A lone tryptophan on a beta strand is the most distinctive residue of this site on N-(5'-phosphoribosyl)anthranilate isomerase, a tryptophan biosynthesis enzyme from Bacteroidota. The binder was a 114-residue nanobody, numbered sequentially rather than by an antibody scheme. All structures and binding effects described here were computed, not measured.

Target sequence: MIVKVCGMRLASNIREAETSGADWMGFIFYERSPRFVGTLPEYLPQHLQRVGVFVNSDYSYIINKVCQFRLDYVQLHGQESPELCRSLHQAGAGVIKAFALREPDDLKQTALYAPYCDWFLFDTPSDAYGGSGKRFDWKLLDSYEGPLPFLLSGGLSPESIESLSRFRNPWWQGIDLNSGFELHPGEKDIPRLKTFINLFKTLDL

Starting nanobody: QVQLVETGGGLVQPGGSLRLSCTASGFKGRILTMTWYRQAPGKQRELVAVIYSFFGMTNYTDSVRGRFTISRDNTKNMVYLQMNSLKPEDTAVYYCNVDGQNSWGQGTQVTVSS

Predicted structure:
């Protein structure tokens, strides 16, 4: 199971999070996000895969950030076309396409993206968020037919451990951690993060 | 389980050439980064060369730049190291790696001596 820690900004916080047991580290390049990483941090992770998160950015902007941050993956979290995914995939970037799930029909569009992506990320729609750690009904994913692996996202927190311990899906391969593990937007609570990741990785999934 | 198999090592004279090959199997999904390392007796394993799937970008440690060339075949999940103008200092066991995984093959011995 992959553990992604998203919304990193500060060099010291990045150094500490790199030792948390996380596999992927995310950087947000959407200027309206309170977690927007506006300038290159003095330290980038050297032992994790780096993920850039974009919302409706053009190809040139994305490629620039891949070079600047030495990204392994680009995560497309808006209404990006399958054609943009194809272009990034052909350039050799790892490609993650995010989908906000409200109802089963939201999964139908994944077939258009599957040839051009390496991963999917399934998220709660933004207008449905609170602090509980589970927003969309994960049973919606029973109708997901693959073939891509996916990350489960959307308001995960320490309280999500019980629900995660019971969740089963043949294509489920990881989780995305962000706001539920912060002191402030863009600054992770490292003890909370380490404790949760250690517990999550002991689950028999 | 990721399995890595290195081949192509041998004994050569200074100034000679060798071509190393590595096959990766058991890997989930697409391999984004392939790397050659080497380890001389009594020393730590050191980076030699890296190739990224992103536009086929490459990088080399300074001691091999201009002499070694890394390349890959994505359809076969293979990485190669063409080693030219070999020096006694290049004597080591050579290992490949994929995506920085802590999984290693047996390596292939390269010995450069007169």
């Amino acid at each position: 199971m992959i553990v992604k820690v998203c919304g990193m900004r500060l060099a010291s916080n990045i150094r500490e999070a790199e030792t948390s047991g996380a596999d992927w580290m995310g950087f947000i390049f959407y200027e309206r996000s309170p977690r927007f990483v506006g300038t290159l941090p003095e330290y980038l992770p050297q032992h994790l895969q780096r993920v850039g998160v974009f919302v409706n950015s053009d190809y040139s902007y994305i490629i620039n950030k891949v070079c600047q941050f030495r990204l392994d993956y680009v995560q497309l979290h808006g209404q990006e076309s399958p054609e943009l995914c194809r272009s990034l995939h052909q350039a050799g970037a790892g490609v993650i396409k995010a989908f906000a799930l409200r109802e089963p029909d939201d999964l139908k569009q994944t077939a258009l993206y599957a040839p051009y992506c390496d991963w999917f990320l399934f998220d709660t729609p933004s207008d449905a968020y609170g602090g509980s750690g589970k927003r969309f009904d994960w049973k919606l994913l029973d109708s997901y037919e693959g073939p891509l692996p996916f990350l489960l996202s959307g308001g995960l927190s320490p309280e999500s451990i019980e629900s995660l311990s019971r969740f089963r899906n043949p294509w489920w391969q990881g989780i995305d951690l962000n706001s539920g593990f912060e002191l402030h937007p863009g600054e992770k609570d490292i003890p909370r993060l380490k404790t949760f990741i250690n517990l999550f990785k002991t689950l028999d999934l | 389980q990721v399995q890595l198999v290195e081949t192509g090592g041998g004994l050569v004279q200074p100034g000679g050439s060798l071509r190393l090959s590595c096959t990766a199997s058991g890997f989930k999904g697409r391999i984004l980064t392939m790397t050659w390392y080497r380890q001389a007796p009594g020393k730590q394993r050191e980076l030699v060369a890296v190739i990224y799937s992103f536009f086929g970008m490459t990088n080399y440690t300074d001691s091999v730049r201009g002499r070694f060339t890394i390349s890959r075949d994505n359809t076969k999940n293979m990485v190669y190291l063409q080693m030219n103008s070999l020096k006694p200092e290049d004597t080591a066991v050579y290992y490949c790696n994929v995506d920085g995984q802590n999984s290693w093959g047996q390596g292939t011995q390269v010995t450069v001596s007169s």

Each design was made from, and compared with, the best one so far, called the parent sequence.

## Design 1: L32Y

L32Y put a phenol ring in place of the binder's Leu32 in CDR1. The starting nanobody had no reliable placement on the target, so the leucine's partners were unknown. Scoring the edit suggested poorer binding. The variant could not be placed either, leaving no contacts to explain the result.

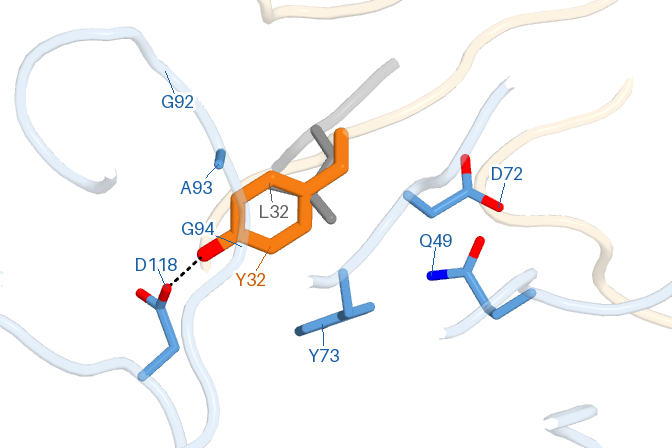
L32Y near the target's Asp72, Tyr73 and Gly94, with the old side chain gray, the new one orange and target residues blue. In every panel, a dashed line is a polar contact in that particular model; the text goes by what most predictions agree on, which may be fewer bonds.

## Design 2: F54M and F55V

These edits removed two adjacent CDR2 rings, neither with known partners. The pair was likely a setback for binding. The pose stayed uncertain, and the two effects could not be separated.

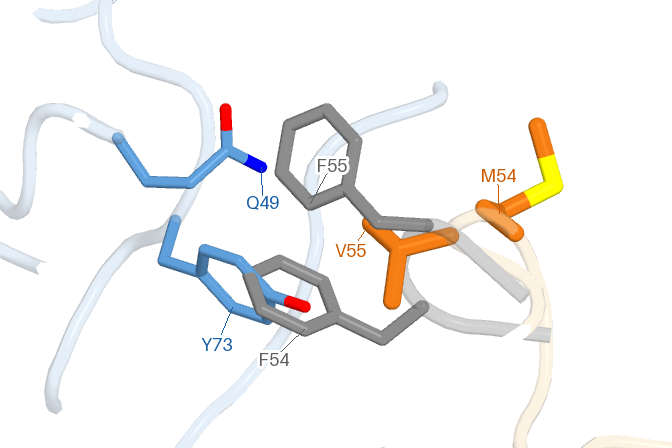
F54M and F55V near the target's Gln49 and Tyr73, with the old binder laid onto the new pose.

## Design 3: R30L and F54A

R30L removed a CDR1 charge and F54A cut a CDR2 ring to a methyl group, both at positions without assignable contacts. Predicted binding showed a loss relative to the parent sequence. No dependable pose emerged to suggest which edit mattered.

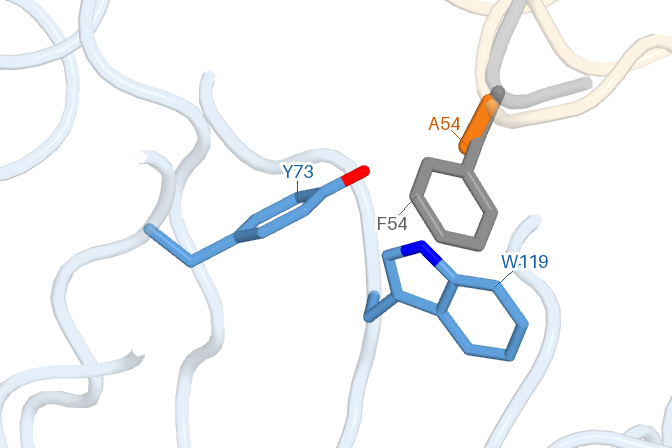
F54A near the target's Tyr73 and Trp119, with the old binder overlaid on the new pose.

## Design 4: F54G

F54G alone deleted the side chain of the binder's Phe54, whose partners were still undefined. Modelled association was disfavored relative to the parent sequence. Lost hydrophobic surface or a looser loop could have been responsible, but there was no trustworthy geometry to check.

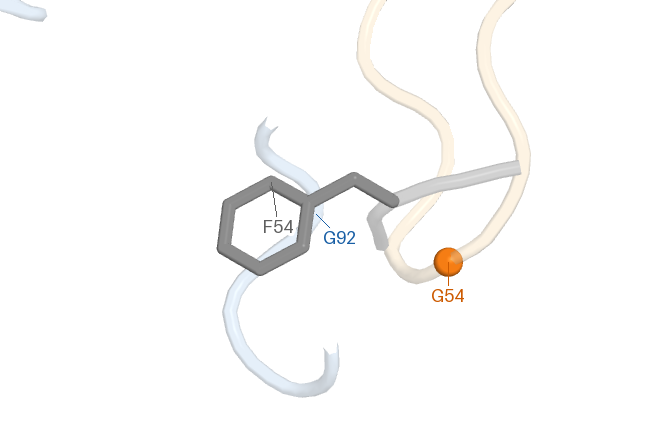
F54G beside the target's Gly92.

## Design 5: R30Y and D99Q

These edits neutralized Arg30 in CDR1 and Asp99 in CDR3, neither yet tied to a target residue. The calculation suggested poorer binding. With the placement still unresolved, the cause was unclear.

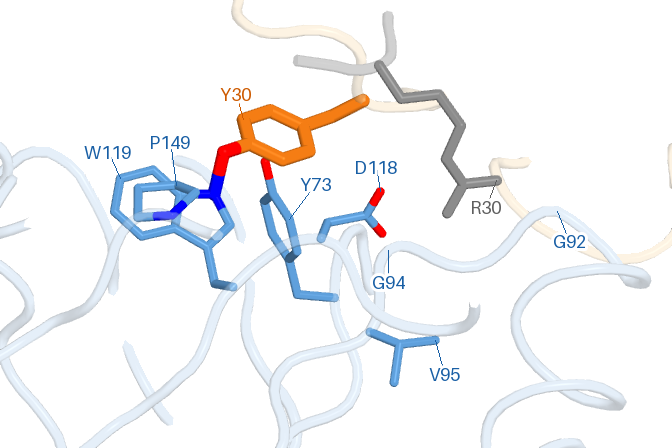
R30Y near the target's Tyr73, Asp118 and Trp119.

## Design 6: S53A

S53A took the hydroxyl off Ser53 in CDR2, which had no established contact. It was likely a step backward for binding. This variant also lacked a credible pose, so the starting nanobody remained the parent sequence.

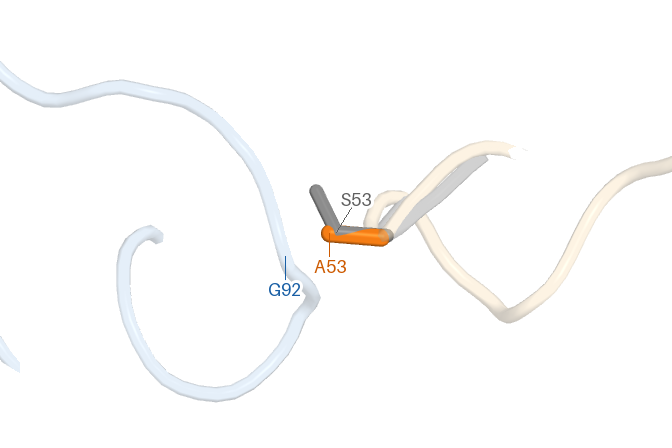
S53A next to the target's Gly92.

## Design 7: Y52R

Y52R replaced Tyr52 in CDR2, also without known partners, with a long, positively charged side chain. Predicted binding showed a large gain over the parent sequence, and the edit was carried forward.

The nanobody now had a defined pose. Its Arg52 formed a salt bridge with the target's Asp72 and lay against Arg70. The salt bridge probably anchored the loop well enough to outweigh the nearby positive charge of the target's Arg50.

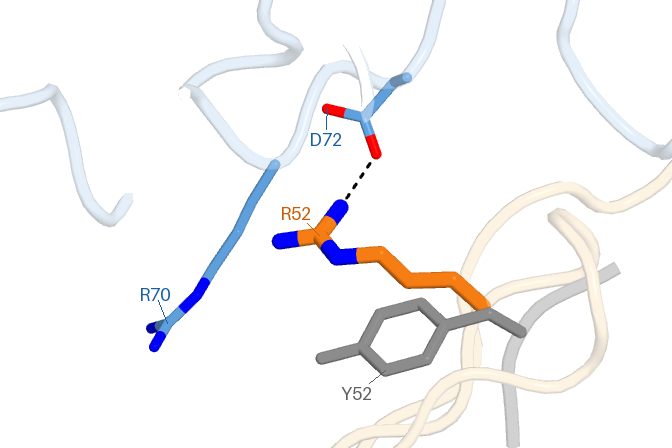
Y52R with the target's Arg70 and Asp72.

## Design 8: F55W

F55W enlarged the binder's Phe55, which rested on the target's Ile63 and Ala91 and shared a backbone hydrogen bond with Ala91. Modelled association was on par with the parent sequence, so Phe55 stayed. Tryptophan made the same contacts, suggesting that the extra ring found nothing more to cover.

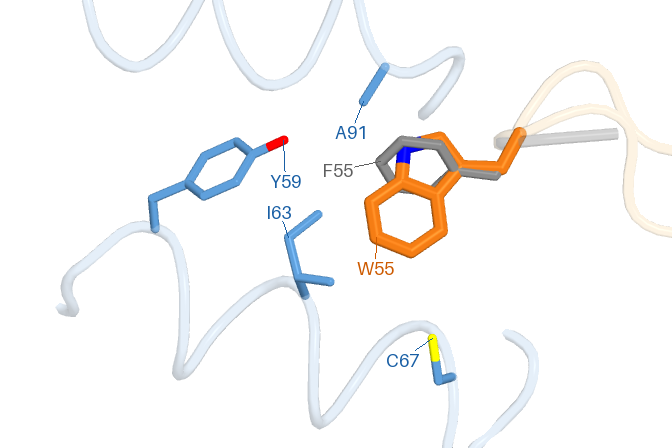
F55W among the target's Tyr59, Ile63, Cys67 and Ala91.

## Design 9: G29F and G100F

These edits added rings at Gly29 in CDR1 and Gly100 in CDR3, neither of which had touched the target consistently. Scoring the pair suggested much better binding, and both entered the parent sequence.

Phe29 settled against the target's Trp119, Pro149 and Gln173, and Phe100 against His47, Leu48 and Gln49. The binder's Arg52 gained a hydrogen bond to the target's Arg70 backbone and Asp99 gained one to Gln49, while Arg30 lost one to the His89 backbone. Burying surface at two separate patches probably drove the gain, though neither edit was tried alone.

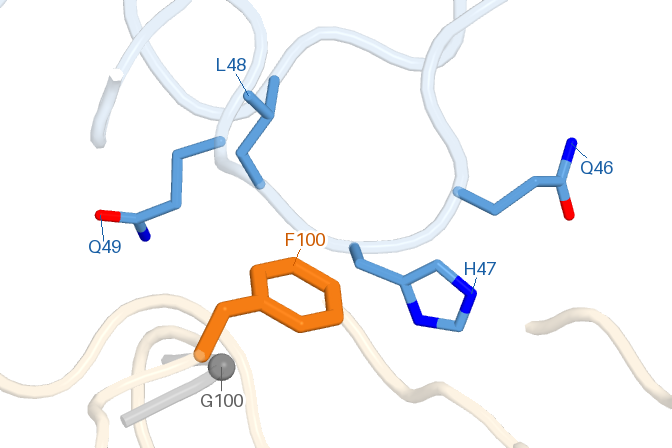
G100F beside the target's Gln46, His47, Leu48 and Gln49.

## Design 10: R30G

R30G removed the side chain of the binder's Arg30. That arginine formed a salt bridge with the target's Asp118, leaned on and hydrogen-bonded to His89, and hydrogen-bonded to the Ala93 backbone. The edit was likely a major setback for binding. Glycine held no lasting contact, so the cost probably reflected losing this whole network.

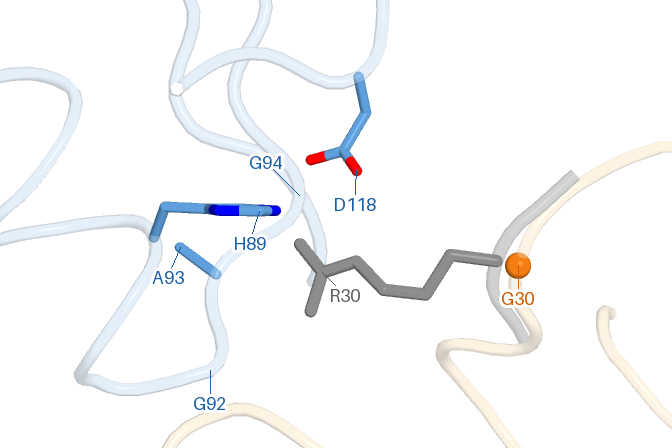
R30G near the target's His89, Ala93 and Asp118.

## Design 11: F29M

F29M put a flexible hydrophobic chain in place of the binder's ring on the target's Trp119, Pro149 and Gln173. Predicted binding came out at parity with the parent sequence, which kept Phe29. Methionine still covered Trp119 and Pro149, and traded Gln173 for Asp118. The patch apparently accepted nonpolar bulk with or without a ring.

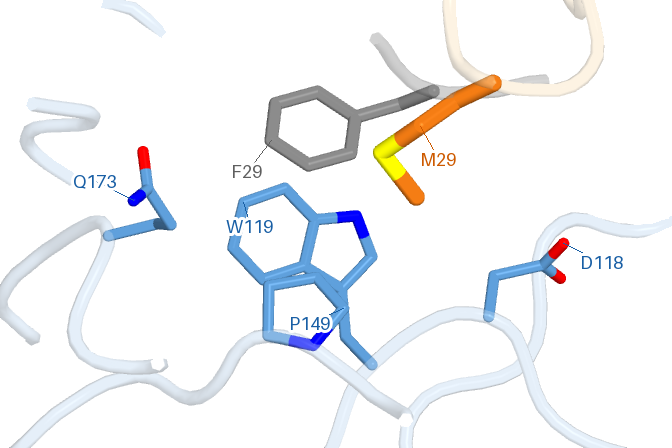
F29M with the target's Asp118, Trp119, Pro149 and Gln173.

## Design 12: R30N

R30N put a short, neutral amide where the binder's arginine had engaged the target's His89, Ala93 and Asp118. Modelled association was disfavored relative to the parent sequence. Asparagine only grazed Asp118, suggesting that polarity without arginine's reach and charge was insufficient.

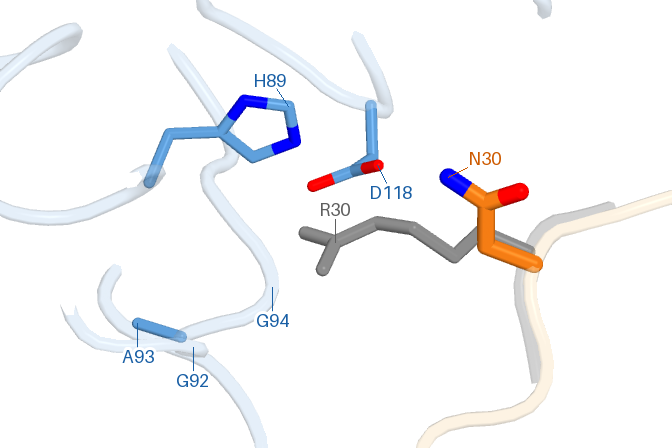
R30N near the target's His89, Ala93 and Asp118.

## Design 13: F100R

F100R replaced the CDR3 ring lying on the target's His47, Leu48 and Gln49 with a cation. The calculation suggested poorer binding.

Arginine still touched His47 and Leu48 and reached Gln46, hydrogen-bonding to its backbone, but it left Gln49. Hydrogen bonds from the binder's Tyr37 to His47 and from Arg52 to the Arg70 backbone also disappeared. The flat ring probably seated this region better.

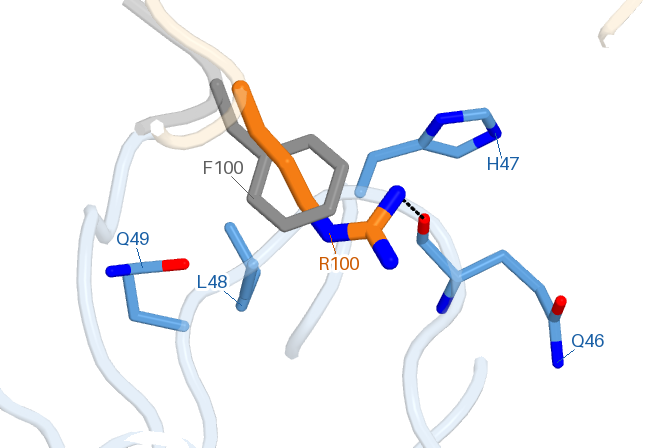
F100R alongside the target's Gln46, His47, Leu48 and Gln49.

## Design 14: R52Y and F100R

R52Y restored tyrosine where the binder's arginine had paired with the target's Asp72 and bonded to the Arg70 backbone. F100R again removed the ring from His47, Leu48 and Gln49. The pair was likely a severe setback for binding.

The pose shifted. Tyr52 merely rested on Arg70, while Arg100 took over both polar bonds, close to the target's Arg50. The binder's Phe29 left its patch, and new contacts, including a salt bridge from Lys28 to the target's Asp118, did not compensate. Since F100R alone had cost less, the arginine serving Asp72 seemed best supplied from position 52.

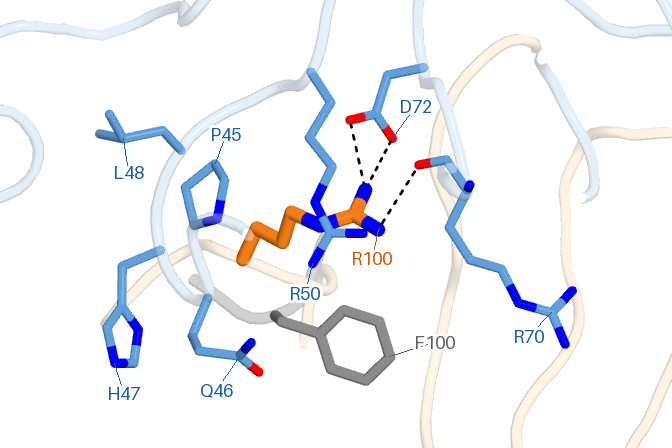
F100R near the target's Gln46, Arg50, Arg70 and Asp72, with the old binder laid onto the new pose.

## Design 15: R30L

R30L, this time alone, put a hydrophobic side chain where the binder's arginine had bonded to the target's His89, Ala93 and Asp118. Predicted binding showed a large loss relative to the parent sequence. Leucine just brushed His89 and Asp118, and nonpolar bulk apparently could not replace the polar bonds.

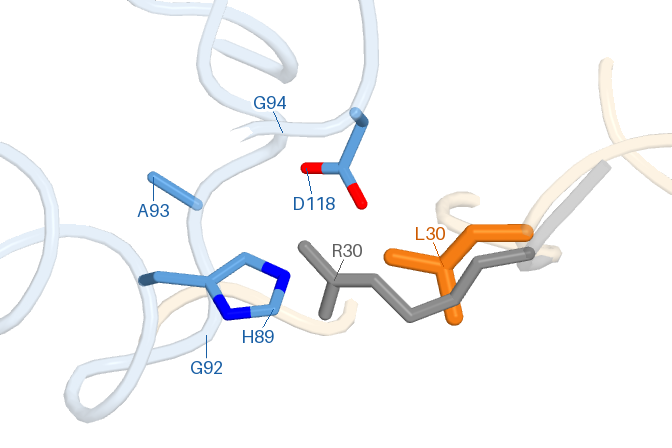
R30L near the target's His89, Ala93 and Asp118.

## Design 16: S53A

S53A was revisited now that the binder's Ser53 hydrogen-bonded to the target's Gly92 backbone. Modelled association was strongly disfavored relative to the parent sequence.

Alanine made no persistent contact and the pose moved. The binder's Ile31 reached the target's Asp118, but Phe29 came off Trp119, Pro149 and Gln173. The small hydroxyl probably helped hold the whole nanobody in register.

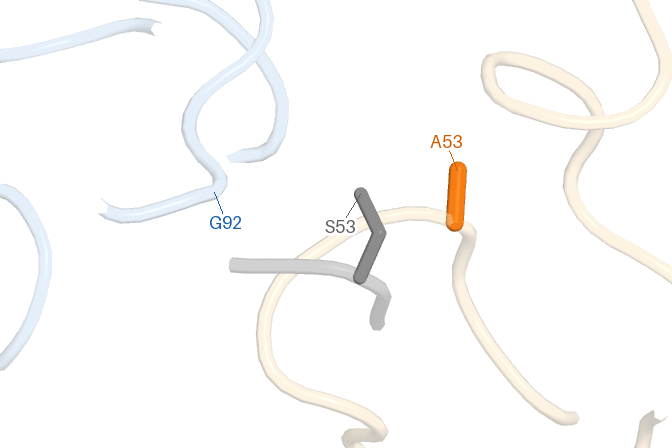
S53A beside the target's Gly92.

## Design 17: R30I

R30I placed a beta-branched hydrophobe where the binder's arginine had linked the target's His89, Ala93 and Asp118. Scoring it suggested far poorer binding. The variant could no longer be placed reliably, consistent with Arg30 acting as an anchor.

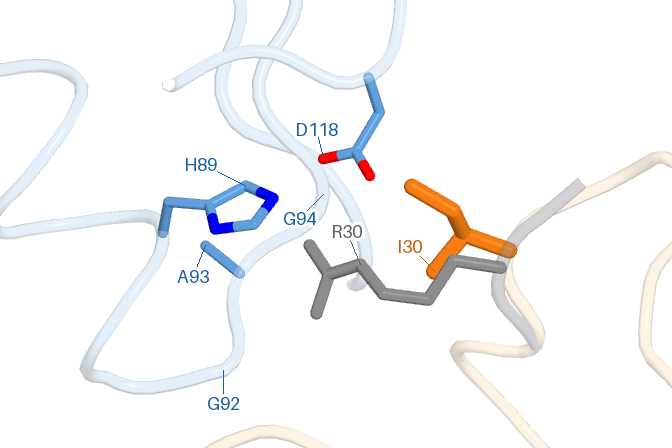
R30I near the target's His89, Ala93 and Asp118, with the variant laid onto the earlier design's pose.

## What the predictions favored

Design 9, carrying Y52R, G29F and G100F, was best overall, with a confidently modelled interface and far better predicted binding than the start.

Final nanobody: QVQLVETGGGLVQPGGSLRLSCTASGFKFRILTMTWYRQAPGKQRELVAVIRSFFGMTNYTDSVRGRFTISRDNTKNMVYLQMNSLKPEDTAVYYCNVDFQNSWGQGTQVTVSS

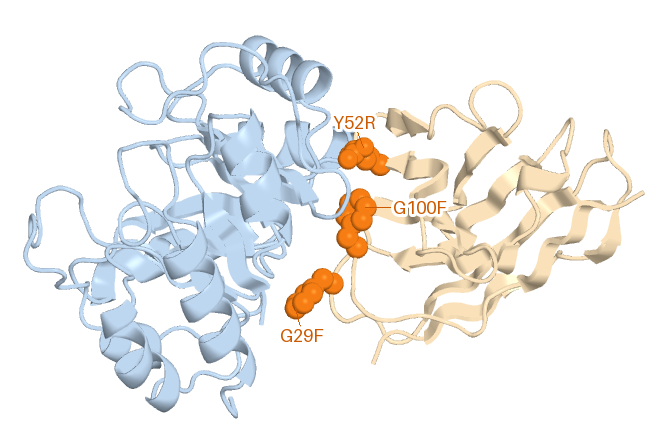
The whole final complex, with the target pale blue, the binder pale orange and side chains that differ from the start as orange spheres.

The predictions favored three polar anchors on the binder: Arg30 paired with the target's Asp118, Arg52 paired with Asp72, and the Ser53 hydroxyl bonded to the Gly92 backbone.

Around these, they favored hydrophobic side chains. Phenylalanine or methionine suited binder position 29 against the target's Trp119 and Pro149, and phenylalanine suited position 100 against His47, Leu48 and Gln49. The binder's Phe54 and Phe55 covered the target's Ile63 and Ala91 and made backbone hydrogen bonds to Gly92 and Ala91, respectively. Tryptophan at 55 added nothing.

The edits to avoid, by these predictions, were shorter or nonpolar residues at 30, tyrosine at 52, alanine at 53, arginine at 100 and, on weaker evidence, tyrosine at 32 or removal of the ring at 54.